# Nanobody replacements at the surface of a RimI-like enzyme

The target was a ribosomal protein S18 acetylase RimI-like enzyme from Actinomycetes, possibly a single domain of it. The binding site lay mostly on its β-strands and neighbouring loops, and the binder was a 126-residue nanobody. All structures and binding effects came from computation, not experiment.

Target sequence: MELQYVLDGETEFMLLEPGERESDLEPLKVRLAACVEGRDLSYLVVALDGPAAVGYVEVSVLPYARARRTGHVVAGVRAGYGGRGLGEALMREAVREAQARGMRRLELTVMEHNRRALALYLKCGFQVEGLRRAALEVQGHRIDQYYMGLLLD

Starting nanobody: QVQLVESGGGLVQAGGSLRLSCAASGRTEFLIVSGWFRQAPGKEREIVGAINLVIDITYYADSVRGRVTISRDYAQNTVYLQMNSLKPEDTAVYYCAAQYGPGGYLNVDEDKFKYWGQGTQVTVSS

Predicted structure:
């Protein structure tokens, strides 16, 4: 890694299930960090719980001049860390980094039935731009995907 | 700035089991994918399997599917390859490898793996 951007400090995340009180939950403390792989235009934002990576957003950028301002997003959050605002924090940091880099667009695909991810992306300002019918086959079932985009100023 | 060290190789009889370990040290916080590769004498290096360390999805090559399992110890930055029902054709040098970005959810192309261990010999006698 030749260039690295690290957000200092810990971010506390606390989510309440219906009927729970804030005082009943242990705070989730994670640190967000960003890195660039070599001299690539692509970057990675990672959420760390101590030494462990518990979430990420990867933004991949093609090196072509006509495509260098568009990033393809992949995100993942570790089981047990979902529903705590971590995915939103990771995505918002990835979007902020894209804006700082002068990117004009982020795009992604999401399986049609992945309601949590879809809700997250909509909350972060992504819009559905199409339905890719039968885009994947998983265990003999054909699965549709949404194609979503976020335009950046 | 990442070192990977394999251990657990050796001689085992056909039908036996062996567990390989890969300990990672250094700047490990950005490692998202870990994988195992092997190279038999006179053959190209090939993937055995891989794991996304964040979401725990796995891939196994067809030649070993059903006989190997990748697991990890979150606290010790260690990834394991459990191999069962070993055959003489499993004889190879086994390499641990890692990559920062997953290249999607789990990219298993060899050129995506930037960090490599020294390799450990597994010999399966008939």
């Amino acid at each position: 890694m030749e260039l690295q951007y690290v957000l200092d400090g810990e971010t506390e995340f606390m989510l309440l299930e219906p009927g729970e009180r804030e005082s009943d939950l242990e705070p989730l403390k994670v640190r967000l960090a960003a890195c660039v792989e070599g001299r690539d235009l692509s970057y990675l934002v990672v959420a760390l719980d101590g030494p462990a990576a518990v979430g990420y957003v990867e933004v991949s950028v093609l090196p072509y001049a006509r495509a260098r301002r568009t990033g393809h997003v992949v995100a993942g959050v570790r089981a047990g860390y979902g529903g705590r605002g971590l995915g939103e924090a990771l995505m918002r940091e990835a979007v902020r980094e894209a804006q700082a880099r002068g990117m004009r667009r982020l795009e992604l695909t999401v399986m049609e039935h992945n309601r949590r991810a879809l809700a997250l992306y909509l909350k972060c300002g992504f819009q559905v731009e199409g339905l890719r019918r039968a885009a994947l086959e998983v265990q003999g079932h054909r699965i549709d995907q949404y194609y979503m985009g976020l335009l950046l100023d | 700035q990442v070192q990977l060290v394999e251990s657990g190789g050796g001689l085992v009889q056909a039908g036996g089991s062996l567990r390989l370990s890969c300990a990672a040290s250094g700047r490990t916080e950005f490692l998202i994918v870990s994988g195992w590769f092997r190279q038999a004498p006179g053959k190209e290096r090939e993937i055995v399997g891989a794991i996304n360390l964040v979401i725990d999805i796995t891939y196994y090559a067809d030649s070993v599917r059903g006989r190997v399992t990748i697991s990890r110890d979150y606290a010790q930055n260690t990834v394991y390859l459990q191999m069962n029902s070993l055959k003489p054709e499993d004889t190879a040098v086994y390499y641990c490898a890692a990559q920062y970005g997953p290249g999607g959810y789990l990219n298993v192309d060899e050129d995506k793996f930037k960090y490599w261990g020294q390799g450990t010999q597994v010999t399966v006698s008939s």

Numbering is sequential along each chain, with no antibody scheme applied. Initially, the binder's CDR1 covered a hydrophobic patch around target Val46, CDR2 lay against the stretch from target Ala53 to Arg78, and CDR3 reached target Glu58 and Val74. Each design was built on the current lead and compared with it, beginning with the starting nanobody. Every replacement was in the binder.

## Design 1: Asp56Trp/Pro102Tyr/Gly103Lys/Tyr105Trp

Asp56Trp/Pro102Tyr/Gly103Lys/Tyr105Trp left the nanobody a much weaker predicted binder. In the lead, CDR2 Asp56 formed a salt bridge with target Arg78. In CDR3, Pro102 rested on target Tyr56 and Glu58, the Gly103 backbone hydrogen-bonded to that glutamate, and Tyr105 touched target Val74. The variant could not be placed reliably. Lost charge pairing and added bulk were both plausible causes.

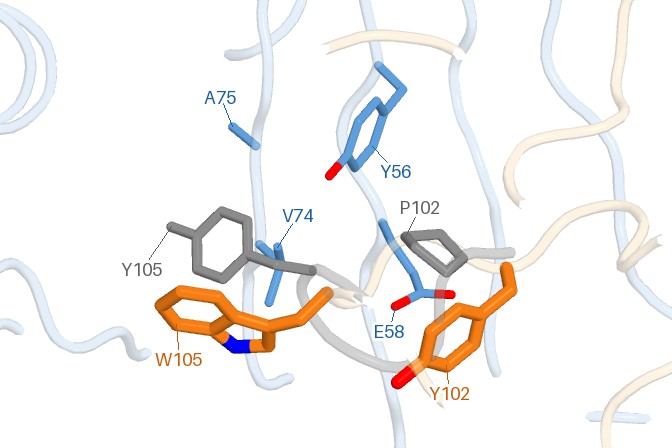
Tyr105Trp and Pro102Tyr overlaid on the earlier pose near target Tyr56, Glu58 and Val74, with old side chains gray, new ones orange and target residues blue. Each close-up shows one of several predicted models, with close polar atoms joined by dashes; the text counts only contacts that most of the models share.

## Design 2: Gly104Leu

Predicted binding with Gly104Leu held about level. This CDR3 position gave up a backbone hydrogen bond to target Glu58, and the leucine only grazed target His72 and Val74. CDR1 picked up contacts with target Tyr5, while framework Tyr74 lost its hydrogen bond to target Arg78. Gains and losses may have cancelled, and the lead was unchanged.

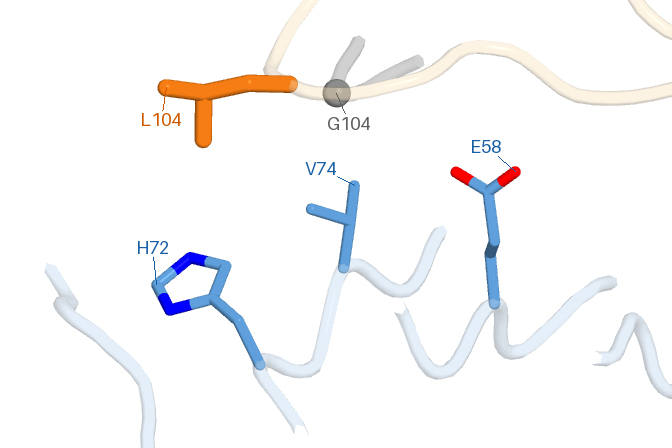
Gly104Leu beside target Glu58, His72 and Val74.

## Design 3: Arg27Lys/Asn52Val/Val54Gly/Pro102Gly

Arg27Lys/Asn52Val/Val54Gly/Pro102Gly likely made a far poorer binder than the current lead, and no convincing complex emerged. Arg27 had made no stable contact, but CDR2 Asn52 had hydrogen-bonded to target Tyr56, and binder Val54 had nestled against target residues 53 to 56 and Arg78. Valine cannot supply the asparagine's side-chain bond, and the two glycines removed packing surface and loop stiffness. Any of these could have mattered.

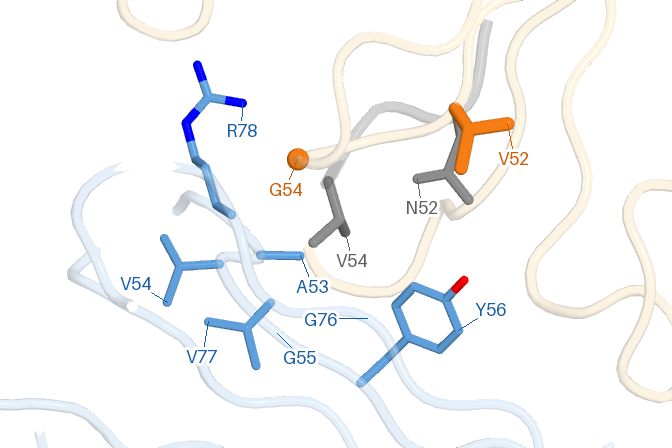
Val54Gly and Asn52Val overlaid on the earlier pose, with target Ala53 to Tyr56 and Gly76 to Arg78.

## Design 4: Phe30Asp/Asp56Gly/Gln99Lys/Gly101Met

Relative to the current lead, Phe30Asp/Asp56Gly/Gln99Lys/Gly101Met lowered predicted affinity. CDR1 Phe30 had covered target Ala33, Ala34, Cys35 and Val46, a nonpolar surface ill suited to aspartate, and Gly56 could not replace the salt bridge to target Arg78. The binder adopted a different pose, with Asp30 brushing target Arg115, Met101 against target Glu112 and His113, and position 99 still unengaged. Removing two anchors together may have released it from the original site.

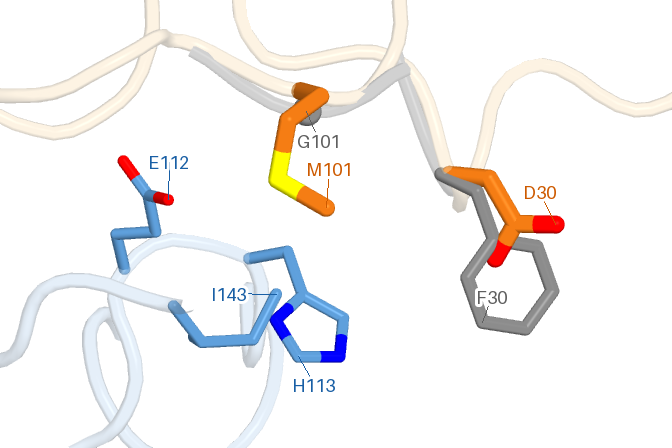
Phe30Asp and Gly101Met near target Glu112, His113 and Ile143, with the old binder overlaid on the new pose.

## Design 5: Tyr105Phe

The Tyr105Phe change badly hurt predicted binding, leaving no dependable pose. Only a hydroxyl was removed from this CDR3 residue, and its one evident contact had been packing against target Val74, which phenylalanine should also manage. The contacts did not explain the loss.

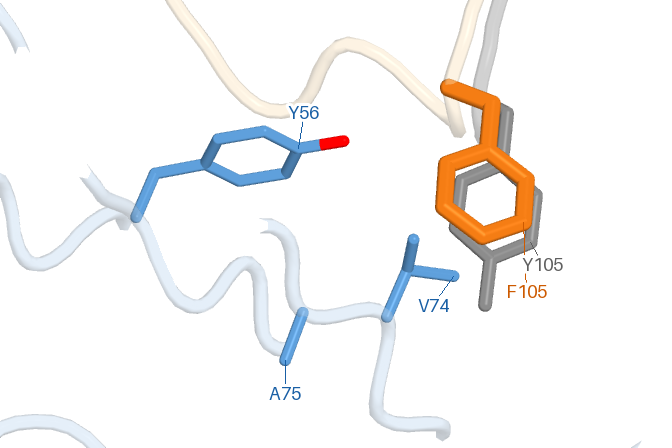
Tyr105Phe overlaid on the earlier pose beside target Tyr56, Val74 and Ala75.

## Design 6: Phe30Tyr/Ile32Lys/Gly101Lys/Tyr105Met

The Phe30Tyr/Ile32Lys/Gly101Lys/Tyr105Met variant lost much of its predicted affinity and could not be docked with confidence. It added a hydroxyl at the hydrophobic CDR1 patch and put a charge where Ile32 had touched target Leu44 and Tyr56. In CDR3, it filled out a glycine that had skimmed target Glu58 and removed the ring beside target Val74. Burying polar groups could have been costly, but no replacement was isolated.

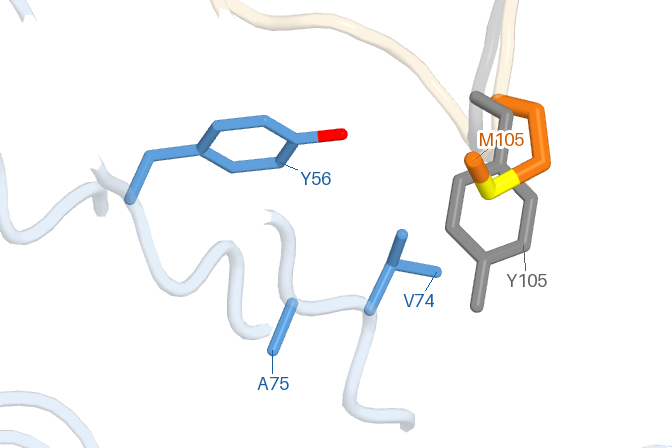
Tyr105Met overlaid on the earlier pose near target Tyr56, Val74 and Ala75.

## Design 7: Ile55Gln

Ile55Gln left the nanobody a stronger predicted binder. The CDR2 isoleucine had lain against target Gly76 and Val77. Glutamine kept the Gly76 contact and both packed against and hydrogen-bonded to target Tyr56, suggesting that this spot suited a side chain with a polar tip. The pose shifted too: binder Glu29 paired with target Arg31 and binder Val54 reached target Val77, while Phe30 and Ile32 each lost a packing partner. This became the current lead.

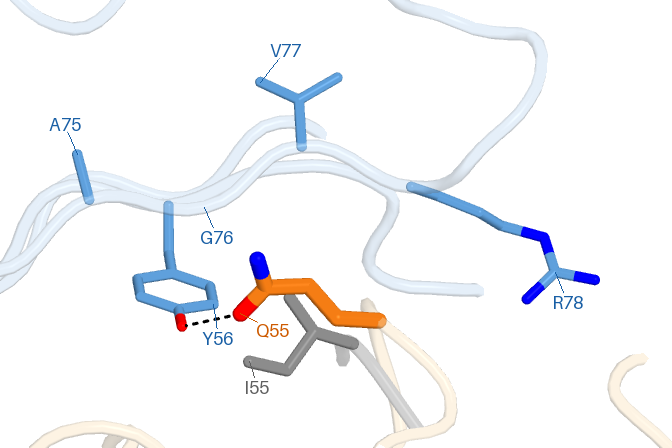
Ile55Gln with target Tyr56 and Ala75 to Arg78.

## Design 8: Tyr100Val

Computed binding with Tyr100Val improved. The CDR3 tyrosine had leaned on target Tyr5, whereas the smaller valine met target Leu3 and Glu37. CDR1 took over at that tyrosine, with binder Arg27 and Phe30 packing against it and Glu29 forming a hydrogen bond, although Phe30 left target Arg31. Removing the ring may have made room for CDR1 to settle. The new lead carried Ile55Gln/Tyr100Val.

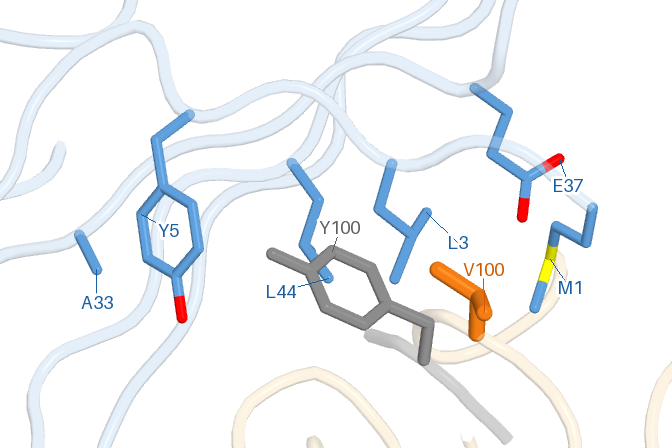
Tyr100Val among target Leu3, Tyr5, Glu37 and Leu44.

## Design 9: Asn52Gln

Asn52Gln likely produced a far poorer binder than the current lead. The longer CDR2 amide still hydrogen-bonded to target Tyr56, and binder Gln55 even gained a bond to the target Val77 backbone. However, binder Phe30 came away from target Ala34 and Cys35, and Glu29 lost its bond to target Tyr5. Accommodating the extra methylene may have nudged CDR1 off its patch.

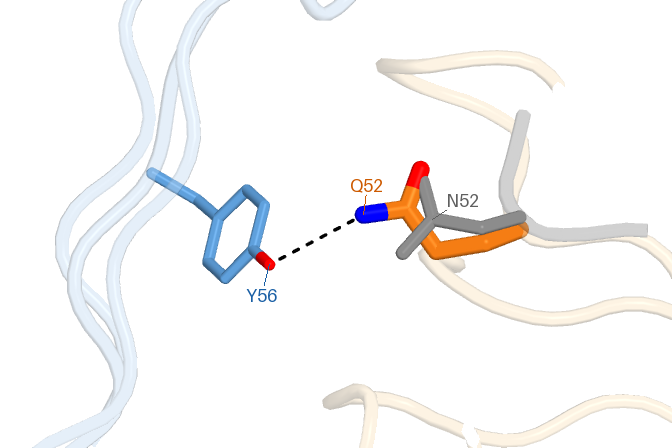
Asn52Gln beside target Tyr56.

## Design 10: Asn52Trp/Val54Met/Asp56Tyr/Val100Arg

With the current lead as baseline, Asn52Trp/Val54Met/Asp56Tyr/Val100Arg sharply lowered predicted affinity, and no trustworthy pose remained. Three compact CDR2 residues that had held target Tyr56 and Arg78 were enlarged, and the salt bridge lost its acid. A long cation also replaced the valine beside target Leu3 and Glu37. Crowding was a reasonable but unproven explanation.

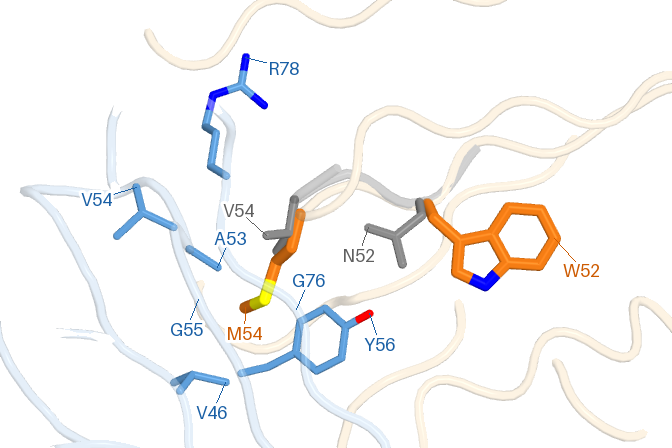
Val54Met and Asn52Trp overlaid on the earlier pose near target Val46, Ala53 to Tyr56 and Arg78.

## Design 11: Arg27Lys/Ile32Leu/Val54Thr/Gly104Phe

The Arg27Lys/Ile32Leu/Val54Thr/Gly104Phe change was very damaging to predicted binding, and the variant's placement was uncertain. Binder Arg27 and Ile32 had touched target Tyr5 and Tyr56, respectively, and the Gly104 backbone had bonded to target Glu58. Threonine preserved the shape of binder Val54 but introduced a hydroxyl into a largely nonpolar contact. That polarity, the reshaped CDR1 side chains or the new CDR3 ring could each have contributed.

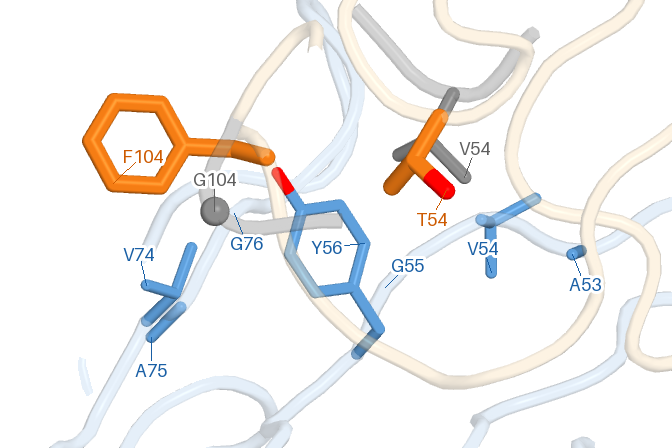
Val54Thr and Gly104Phe overlaid on the earlier pose, with target Ala53 to Tyr56 and Val74 to Gly76.

## Design 12: Gln55Thr/Asp56Gly/Gly101Leu/Pro102Gly

The Gln55Thr/Asp56Gly/Gly101Leu/Pro102Gly variant lost a great deal of computed affinity. Thr55 still touched target Gly76 but no longer reached target Tyr56. The pose shifted, and target Arg78 lost both its salt bridge and its hydrogen bond to the binder's Val54 backbone. In CDR3, Leu101 gained packing on target Glu37, Ser42, Leu44 and Glu58, and the Gly102 and Gly103 backbones bonded to that last glutamate. These additions apparently could not offset the weakened CDR2 grip and lost CDR1 contacts with target Tyr5.

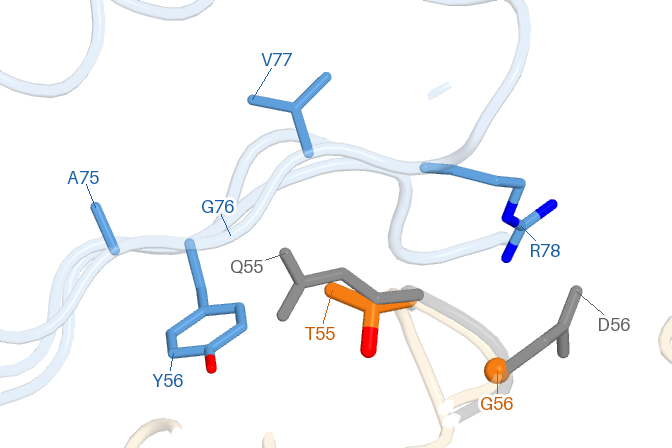
Gln55Thr and Asp56Gly with target Tyr56 and Ala75 to Arg78.

## Design 13: Phe30Leu/Pro102Ile/Tyr105Phe/Lys114Asn

Phe30Leu/Pro102Ile/Tyr105Phe/Lys114Asn left a much weaker predicted binder. Phe30 had spanned target Leu3, Tyr5, Ala33 to Cys35, Leu44 and Val46, of which leucine retained only Tyr5 and Val46. In CDR3, Asn114 lost the lysine's salt bridge to target Glu37 and Phe105 made no lasting contact, although Ile102 packed against target Tyr56 and Val74. The shrunken footprint suggested that the CDR1 patch favored a broad ring, though the other replacements may have shared the blame.

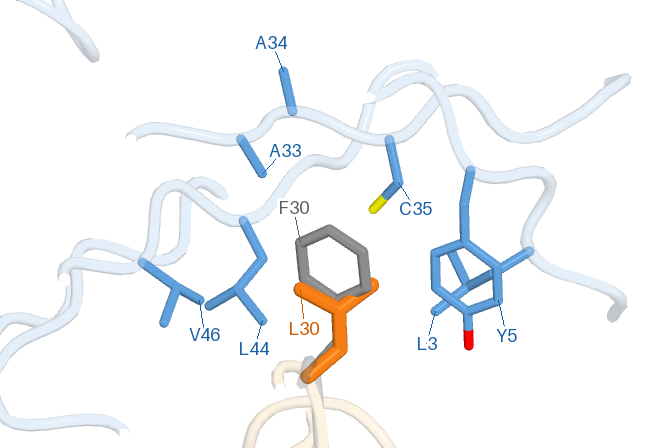
Phe30Leu among target Leu3, Tyr5, Ala33 to Cys35, Leu44 and Val46.

## Design 14: Glu29Met/Val54Met/Pro102His/Tyr115Asn

Modelled binding with Glu29Met/Val54Met/Pro102His/Tyr115Asn worsened greatly, and no reliable complex formed. Methionine could not reproduce the hydrogen bond from binder Glu29 to target Tyr5, and asparagine removed the CDR3 ring that had touched target Met1. Binder Val54 and Pro102, both against target Tyr56, became larger. Every design that altered position 54 lost its pose, but always alongside other replacements.

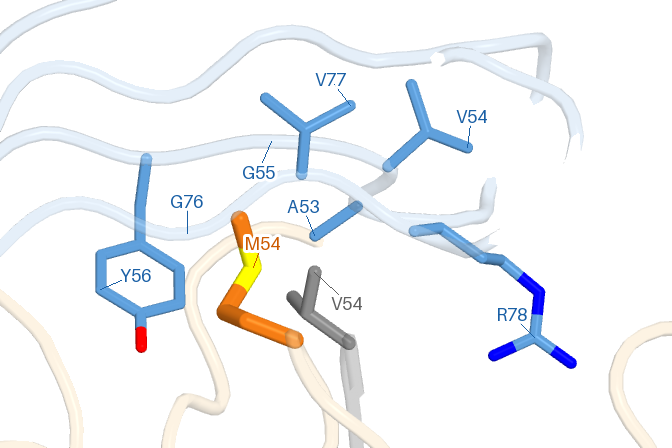
Val54Met overlaid on the earlier pose beside target Ala53 to Tyr56 and Gly76 to Arg78.

## Design 15: Thr28Ser/Gly101Lys/Gly104Leu/Tyr105Pro

Thr28Ser/Gly101Lys/Gly104Leu/Tyr105Pro likely made a better binder than the current lead. Where Gly101 had scarcely met the target, lysine formed salt bridges with target Glu37 and Asp40 and lay along target Ser42, Tyr43 and Glu58. Pro105 packed against target Val74, whereas the tyrosine had by then only brushed target Thr109. Binder Gly103 bonded to target Glu58 as position 104 let go, and binder Tyr115 bonded to target Glu37. Pro102 lost its packing, and position 28 remained out of contact.

A long cation suited this acidic corner, but the lysine was never tested alone and had also appeared in the unsuccessful Design 6. All four replacements were carried into the lead.

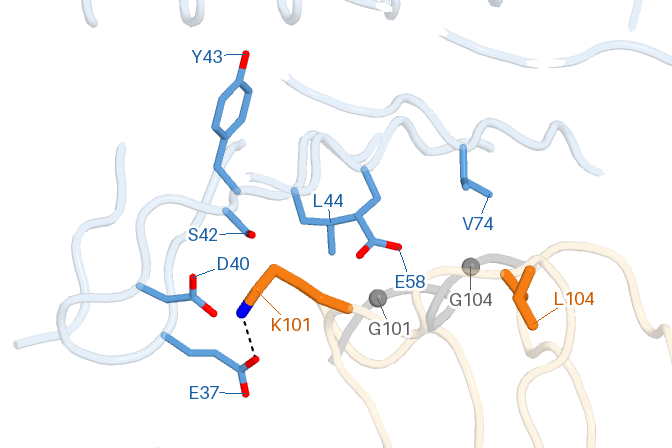
Gly101Lys and Gly104Leu with target Glu37, Asp40, Ser42, Tyr43, Glu58 and Val74.

## Design 16: Glu29Ser/Val100His/Lys101Tyr/Gly103Arg

Against the current lead, Glu29Ser/Val100His/Lys101Tyr/Gly103Arg lowered expected affinity. Tyr101 packed against target Tyr43, Leu44 and Glu58 but forfeited both of the lysine's salt bridges. Arg103 added one to target Glu58, and Ser29 bonded to the target Pro51 backbone. His100 traded target Leu44 for Cys35, while binder Phe30 also lost that leucine and Pro105 left target Val74. The new polar contacts apparently did not repay these losses.

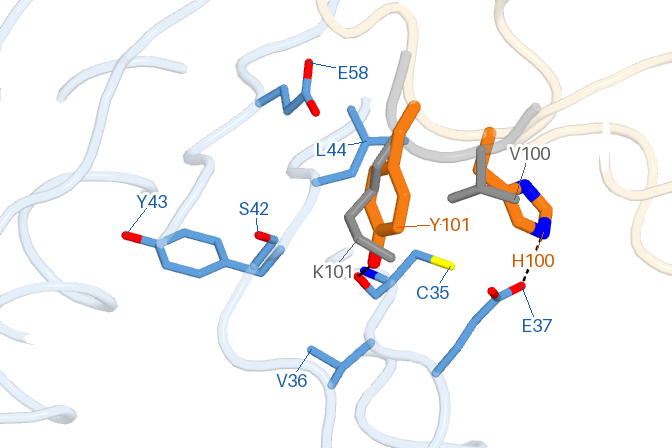
Lys101Tyr and Val100His near target Cys35, Glu37, Ser42, Tyr43, Leu44 and Glu58.

## The final design and what the target favored

Design 15 was the best overall, carrying Thr28Ser/Ile55Gln/Tyr100Val/Gly101Lys/Gly104Leu/Tyr105Pro. It had a confidently modelled interface and was predicted to bind far better than the starting nanobody.

Final sequence: QVQLVESGGGLVQAGGSLRLSCAASGRSEFLIVSGWFRQAPGKEREIVGAINLVQDITYYADSVRGRVTISRDYAQNTVYLQMNSLKPEDTAVYYCAAQVKPGLPLNVDEDKFKYWGQGTQVTVSS

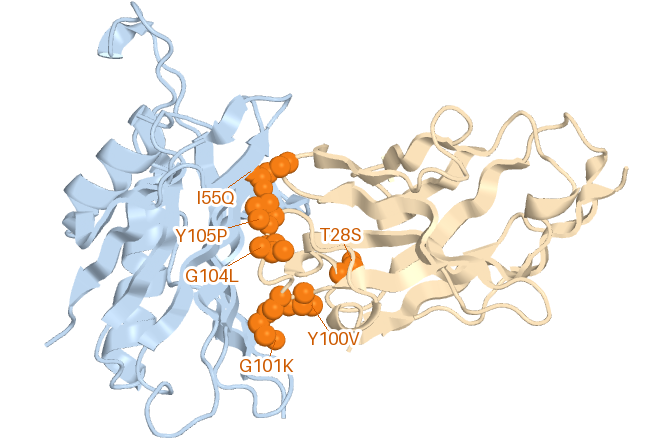
The final complex, with the target pale blue, the binder pale orange and side chains that differ from the start shown as orange spheres.

In CDR1, the predictions favored phenylalanine at position 30 over target Ala33 to Cys35, Leu44 and Val46, with nonpolar Ile32 beside it. In CDR2, they favored the short Asn52 amide and longer Gln55 amide bonding to target Tyr56, compact Val54 against the strand, and acidic Asp56 paired with target Arg78. In CDR3, they favored a small hydrophobic residue at 100, lysine at 101 toward target Glu37 and Asp40, a backbone hydrogen bond to target Glu58, and Pro105 against target Val74.

Among the retained replacements, only Ile55Gln and Tyr100Val were shown to help on their own. The predictions argued against lengthening Asn52 and against Tyr105Phe and, less directly, against shrinking Phe30, making CDR1's packing residues polar, altering binder Val54, or giving up the salt bridges at binder positions 56 and 101.